The binder covered a loop-rich surface on a 3D domain-containing protein from Chloroflexota, where a short helix ran into an acidic, glycine-rich loop, with further loops and strand segments alongside. The binder was an antibody Fv, and residues are numbered sequentially along each chain, not by an antibody scheme. All structures and binding effects described here were predicted by a model, and none was measured.

Target: MQDPVNEVLSYGTRLVYRTVDTPDGPREYWRKLRMYATSYHPAALGGDDVTATGARLTKGIVAINPRIVPYGTVLYVEGYGEGLAADTGGPRSTPYWIDLGYDDDNYRRWSRYVDVYLLAPPPENIPLLLP

Starting design: VH: EVQLQQSGAELVKPGASVKLSCTASGFTFPVGILHWVKQRPEQGLEWIGRIRFSKGETKYDPKFQGKATITADTSSNTAYLQLSSLTSEDTAVYYCARSSKNGYWGQGTTLTVSS VL: DIVLTQSQKFMSTSVGDRVSVTCKASQNVDNVLAWYQQKPGQSPKALIYSASNYASGVPDRFTGSGSGTDFTLTISNVQSEDLAEYFCQQTNSLPYTFGGGTKLEIK

Co-folded model of the target and the binder:
Amino acid sequence: MQDPVNEVLSYGTRLVYRTVDTPDGPREYWRKLRMYATSYHPAALGGDDVTATGARLTKGIVAINPRIVPYGTVLYVEGYGEGLAADTGGPRSTPYWIDLGYDDDNYRRWSRYVDVYLLAPPPENIPLLLP
Amino acid sequence: EVQLQQSGAELVKPGASVKLSCTASGFTFPVGILHWVKQRPEQGLEWIGRIRFSKGETKYDPKFQGKATITADTSSNTAYLQLSSLTSEDTAVYYCARSSKNGYWGQGTTLTVSS
Amino acid sequence: DIVLTQSQKFMSTSVGDRVSVTCKASQNVDNVLAWYQQKPGQSPKALIYSASNYASGVPDRFTGSGSGTDFTLTISNVQSEDLAEYFCQQTNSLPYTFGGGTKLEIK
């Protein structure tokens, strides 16, 4: 159910960067993914705001499948803004999911496929073959 | 590998106190908040309270204030539930739980209060 | 206290069927509602958080829906291992509260 197809921006041993327009100006990205987006906030977790990487859950923190999106990746989703991949936990029905983090007082529900732009620079030690 | 391991079953007399424990292991990230839940067949699940591990801050259902005391020892990754002035109404299974995205629960501790 | 009412205490169904478990809150809880499964002799297991988000590892035949006061857990293509009691829980407001539970029997 991914349309457009996930884009691999690697030629040989180098990443090829492209640009996405954002409200804060153009940003370079090294990978574009089509992912099913949901959202969450501390109240939905019984008040627990400690993420899988030890970060505090606030708007701008996202949960991802770390086999697909490395921890530490900065990404962009239109309508959400910039996110930092700093949490995990999601469905087994698709590996291409993202859970958009919020504070309790700015929570917005998401339940749709979105384009996710993995912004440059990529985190260290990314896999040569992306799943 | 992620596990909340609870202490064993207890048989105690009315009027006594008991302290139940819950030890977290296998988590790759710090425990944020741990909850205690009471289960009886006719009453279902009842939330007792929660503790924030790093600060020891607690919140309780008012129905359990004075009955329950929740504490934690961060050095051993263990939370405790102390129940005082026991009566037959305290006979139940008690669970600890972490309400992260995965919702981890301990195996439960059966408490029987009998004269 | 927010009271969560699961009006059906018992439900009976067959493998392959679709069944819906309801939960009604006495006041608005937005979408801050979770669903738990408790199989006989086991501790509860999370199925759904935020009304419709899957907990990790949950089969997609479990679907949560609703917001505000009216919520539904739907199990499509029921399997024999779905024999369990199902509880809703709200964590929108302290004290946190659970629904009374719905026991699902499989014929």

Round 1 tried VH Ile33→Glu + VL Tyr96→Trp. The isoleucine had rested against target Gly47 and Asp48, with a backbone hydrogen bond to the latter, and the tyrosine had lain against target Gly46 and bonded to its backbone. The modelled interface deteriorated sharply, and the starting design remained the incumbent. No reliable binding arrangement emerged. Glutamate may have been repelled by Asp48, while tryptophan added bulk and removed a hydroxyl; either could have been responsible.

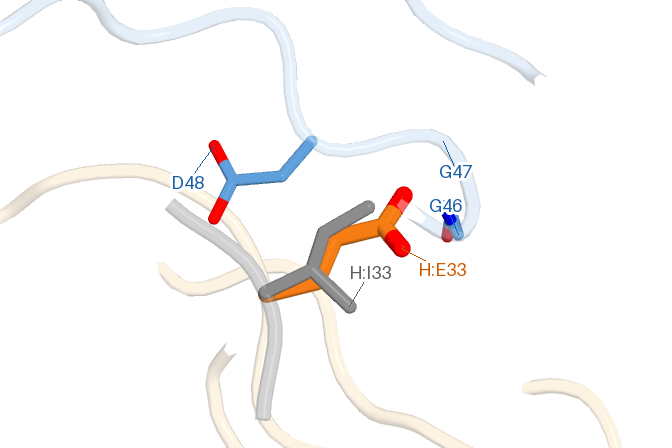
VH Ile33→Glu, overlaid on the earlier pose near target Gly46, Gly47 and Asp48, with the old side chain gray, the new one orange and target residues blue. Each close-up shows one of several predicted models, with close polar atoms joined by dashes; the description keeps to bonds found in a majority of the models.

Round 2 combined VH Gly32→Arg + VL Val32→Phe + VL Tyr49→Leu. The glycine had grazed target Asp48 and Val50, the valine had contacted target Ala43, and the tyrosine had hydrogen-bonded to target Asp99. The set was predicted to be severely damaging and was dropped. The model could not place the variant with confidence. Crowding by arginine or loss of the tyrosine's bond were possible causes, but the replacements could not be judged separately.

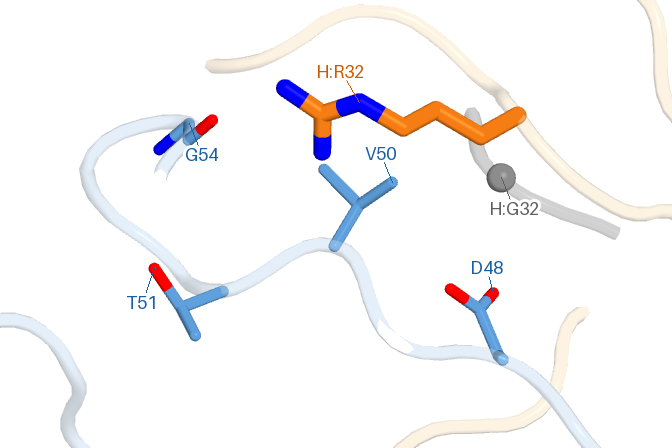
VH Gly32→Arg, overlaid on the earlier pose beside target Asp48, Val50, Thr51 and Gly54.

Round 3 made VL Tyr49→Ser alone, at the framework position bonded to target Asp99. This was predicted to be strongly deleterious, so the incumbent stood. Again the placement was uncertain. Serine kept a hydroxyl but, like leucine, lacked the ring that held one out toward the target, suggesting that reach and bulk mattered here.

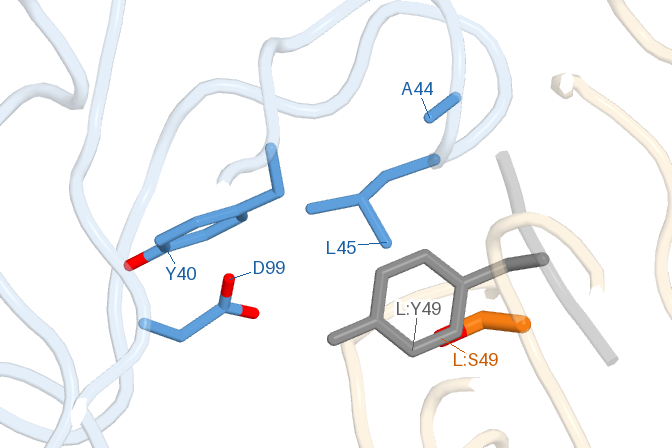
VL Tyr49→Ser with target Tyr40, Ala44, Leu45 and Asp99.

Round 4 brought together VH Phe29→His + VH Ile33→Ala + VL Thr91→Phe. The phenylalanine had lain against target Thr51 and Ala52, the isoleucine against target Gly47 and Asp48, and the threonine against target Gly46, with a hydrogen bond to the target's Ala43 backbone. The modelled interface improved, and this variant became the incumbent.

The binder shifted. VH His29 contacted target Thr53 and Gly54 and bonded to their backbones, VH Ala33 stayed against Gly47 and Asp48, and VL Phe91 covered target Ala44 and Gly46. VH Gly32 gained a backbone bond to Asp48 and VH Arg52 a salt bridge to target Asp104, while VH Arg50 lost its bond to Gly46 and VH Lys101 its packing on target Tyr40 and Gly89. A polar ring probably suited exposed backbone, and a flat nonpolar ring the small target residues, though no replacement could claim the gain alone.

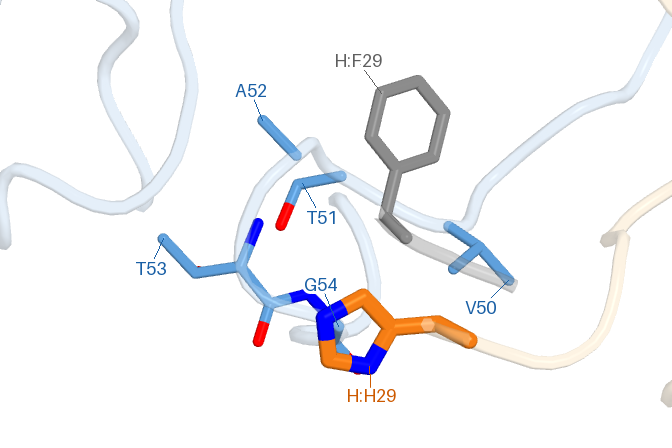
VH Phe29→His beside target Val50, Thr51, Ala52, Thr53 and Gly54.

Round 5 tested VH Gly32→Asp + VH Arg50→Lys. The glycine's backbone had bonded to target Asp48, whereas the arginine only brushed target Gly46 and Gly47. The pair was predicted to be highly damaging and was discarded. No dependable pose was found. Aspartate may have been repelled by the acidic loop, but with arginine also unsuccessful there, lack of room was the simpler guess. Neither had been tested alone.

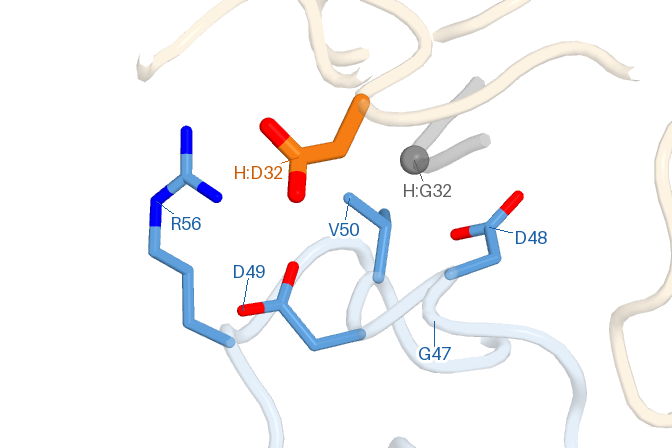
VH Gly32→Asp near target Gly47, Asp48, Asp49, Val50 and Arg56.

In round 6, VH Arg52→His replaced a residue that had contacted target Gly47, bonded to its backbone and formed a salt bridge with target Asp104. The modelled interface deteriorated, leaving the incumbent in place. Histidine bonded to target Asp49 instead. VH Lys101 regained its earlier packing, but VL lost contacts with target Gly90 and Arg92. The shorter, mostly uncharged side chain apparently could not span the gap from Gly47 to Asp104.

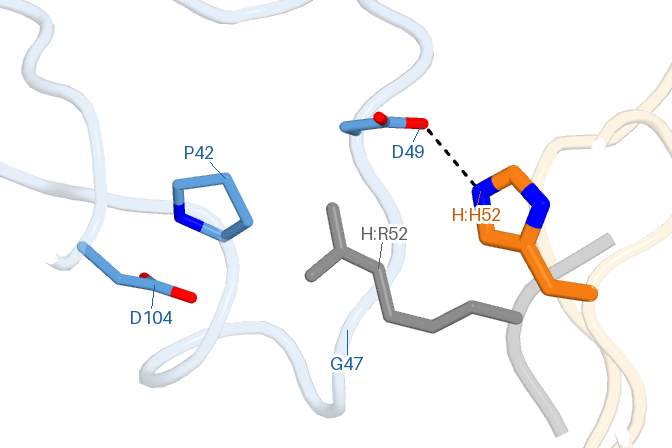
VH Arg52→His with target Pro42, Gly47, Asp49 and Asp104.

Round 7 paired VH Ser54→Glu + VL Tyr54→Leu. The serine had sat at the margin of target Asp49 and Arg56; the tyrosine had lain along target Pro91 and Arg92, with a backbone-to-backbone bond to target Gly90. The combination was predicted to be deleterious and was not kept. Glutamate paired with Arg56 but came close to the like-charged Asp49. Leucine retained only the Arg92 contact, and VL Asp60 lost its salt bridge to that residue. The new charge pair probably did not offset the repulsion and lost packing.

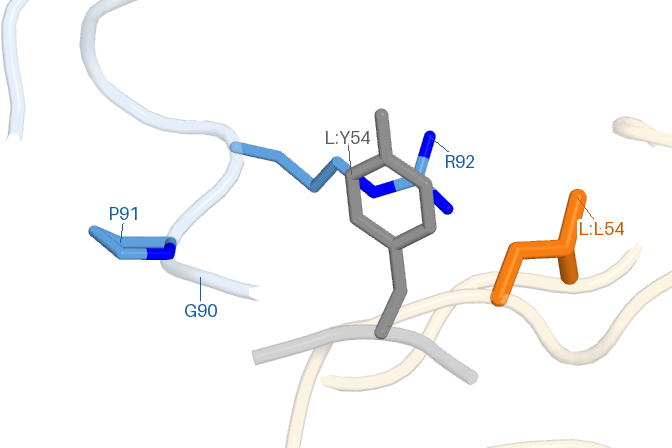
VL Tyr54→Leu beside target Gly90, Pro91 and Arg92.

Round 8 made VH Ala33→Ile + VL Val32→Ala + VL Phe91→Ser. The alanine had touched target Gly47 and Asp48, the valine target Ala44, and the phenylalanine target Ala44 and Gly46. A large deterioration of the modelled interface followed, and the incumbent was retained. The variant had no credible placement. Shrinking both VL side chains presumably uncovered the helix, while isoleucine may have fitted the shifted pose poorly.

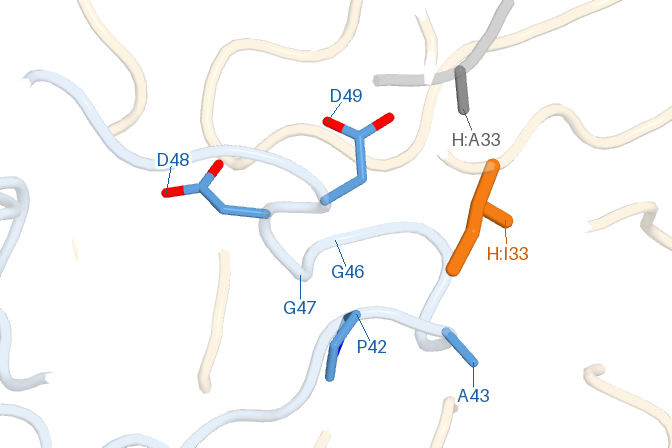
VH Ala33→Ile with target Pro42, Ala43 and Gly46 through Asp49.

Round 9 tried VL Val32→Phe + VL Ser52→Thr. The valine had contacted target Ala44, and the serine had skimmed target Gly90, Pro91 and Arg92. The pair was predicted to be advantageous and was carried forward. Phenylalanine reached target His41 and Tyr107 as well as Ala44, whereas threonine only grazed Pro91, and VL Tyr54 lost its bond to Gly90. The wider aromatic packing was the likelier source of the gain, though it was not isolated. The same phenylalanine had appeared in round 2, so that result may have reflected its companions or the earlier pose.

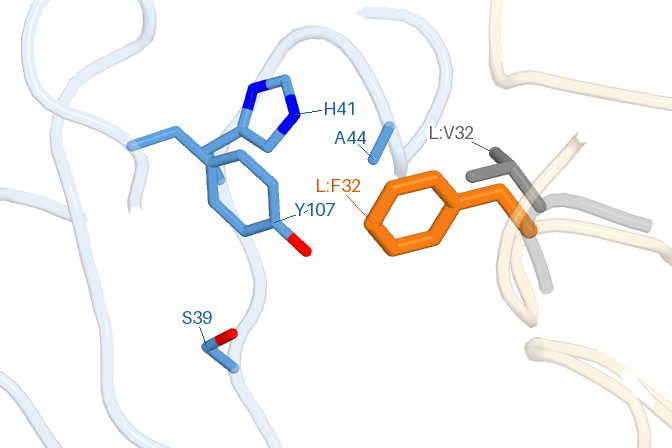
VL Val32→Phe among target Ser39, His41, Ala44 and Tyr107.

Round 10 examined VL Tyr96→Val, where the tyrosine had covered target Gly46 and bonded to the target's Ala43 backbone. The replacement was predicted to be very damaging and was set aside. Valine made no lasting contact, and VH Ala33 lost its packing on target Asp48. Together with the tryptophan variant, this suggested a need for tyrosine's particular size and hydroxyl.

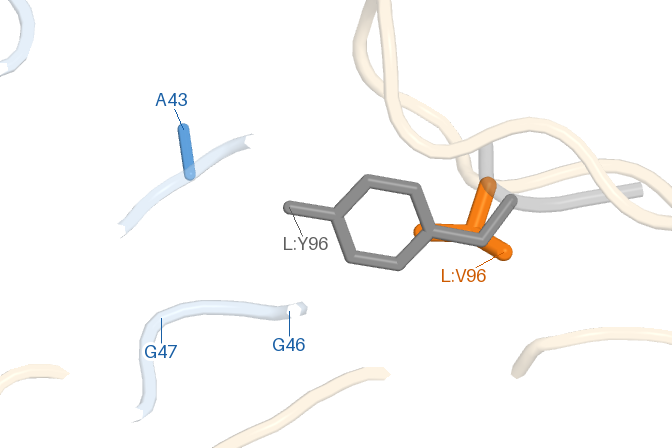
VL Tyr96→Val near target Ala43, Gly46 and Gly47.

Round 11 introduced VH Asn102→Asp at a CDR-H3 position with no stable target contact. It was predicted to be beneficial and gave a new incumbent. Aspartate made no stable contact either. Elsewhere, VL Phe32 added packing on target Tyr40, VL Tyr54 recovered its bond to target Gly90, and the VL Pro59 backbone bonded to target Arg92. The effect was presumably indirect, and the contacts did not reveal its mechanism.

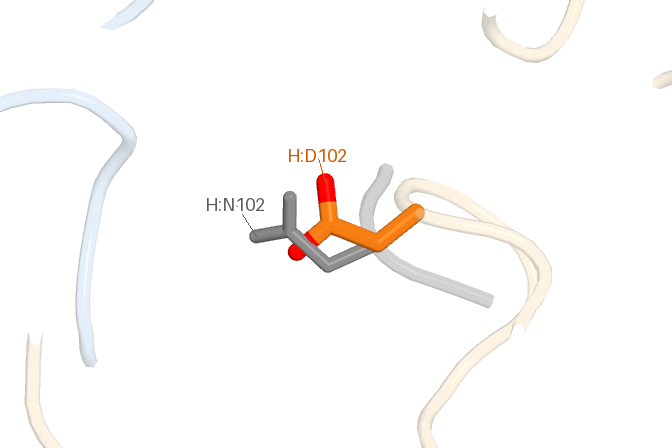
VH Asn102→Asp, with no target residue near enough to be drawn.

Round 12 changed VL Leu94→Pro, in CDR-L3 and without a persistent contact to the target. The prediction was neutral, so leucine stayed. Proline did not engage the target either, and the loop apparently accommodated its rigidity.

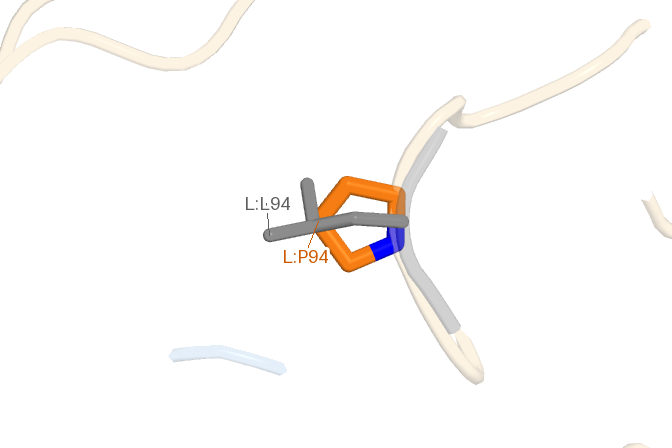
VL Leu94→Pro, with no target residue close enough to show.

Round 13 tested VH Phe53→Pro + VH Glu57→Asp, two CDR-H2 positions lacking steady target contacts. The pair was predicted to be tolerated, without gain, and was not adopted. Neither new residue engaged the target. New contacts, including a salt bridge from VH Lys55 to target Asp49, seemed to balance the loss of bonds made by VH Gly32 and VH Arg52.

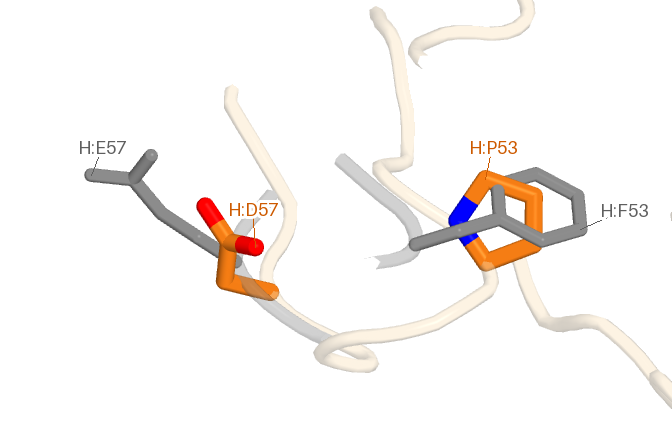
VH Phe53→Pro + VH Glu57→Asp, with no target residue in drawing range.

Round 14 combined VH Phe53→Pro + VH Ser99→Ile + VL Leu94→Pro. Of the old residues, only the serine had even lightly touched the target, at Leu45 and Asp48. The modelled interface was essentially unchanged, and the incumbent held. The prolines stayed out of contact, isoleucine merely brushed Leu45, and VH Ser100 picked up packing on Asp48. The added nonpolar bulk probably found little to bury.

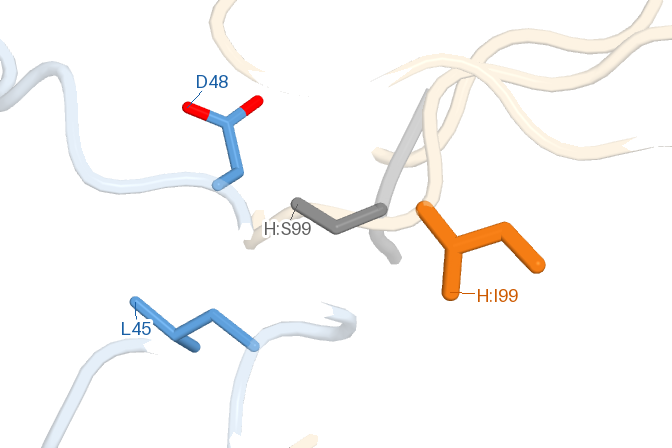
VH Ser99→Ile beside target Leu45 and Asp48.

Round 15 made VH Ala33→Ile + VL Phe32→Val, both starting residues. The alanine had sat against target Gly47 and Asp48, and the phenylalanine against target Tyr40, His41, Ala44 and Tyr107. The pair was predicted to be markedly deleterious and was rejected. The binder moved, and valine kept only Ala44. Isoleucine regained its backbone bond to Asp48 and VH Arg52 paired with target Asp49, but VH Gly32 and VH His35 lost their bonds to the target loop. Lost aromatic packing and extra bulk against that loop could both have contributed.

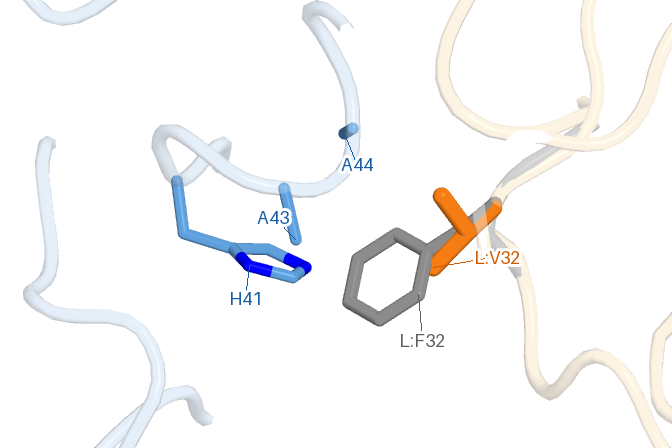
VL Phe32→Val near target His41, Ala43 and Ala44, with the old binder overlaid on the new pose.

The best design overall was the incumbent from round 11, carrying VH Phe29→His + VH Ile33→Ala + VH Asn102→Asp + VL Val32→Phe + VL Ser52→Thr + VL Thr91→Phe. Its interface was confidently modelled and predicted to be far better than the starting one.

Final design: VH: EVQLQQSGAELVKPGASVKLSCTASGFTHPVGALHWVKQRPEQGLEWIGRIRFSKGETKYDPKFQGKATITADTSSNTAYLQLSSLTSEDTAVYYCARSSKDGYWGQGTTLTVSS VL: DIVLTQSQKFMSTSVGDRVSVTCKASQNVDNFLAWYQQKPGQSPKALIYSATNYASGVPDRFTGSGSGTDFTLTISNVQSEDLAEYFCQQFNSLPYTFGGGTKLEIK

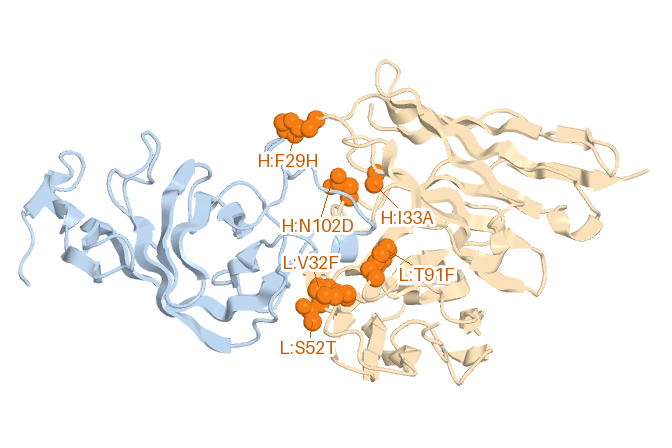
The final complex, with the target pale blue, the binder pale orange and side chains that differ from the start as orange spheres.

The predictions favored aromatic cover for the target's short helix and its surroundings: VL Phe32 against Tyr40, His41, Ala44 and Tyr107, VL Phe91 over Ala44 and Gly46, and VL Tyr96 bonded to the Ala43 backbone. Against the target's acidic loop they favored small residues, VH Gly32 and Ala33, with VH His29 and His35 bonding to exposed backbone. Long basic side chains met the target's acids, VH Arg52 at Asp104, VH Arg98 at Asp48 and VH Lys101 at Asp87, although only the first was tested. Target Gly90 through Arg92 was held by VL Tyr49, Tyr54 and Asp60, and VH Asp102 was favored without a stable contact of its own.

The clearest things to avoid were shortening VL Tyr49, VL Tyr96 or VH Arg52, each predicted to be damaging alone. Evidence from combined replacements also argued against bulk or negative charge facing target Asp48 and Asp49, and against smaller side chains at VL positions 32, 54 and 91.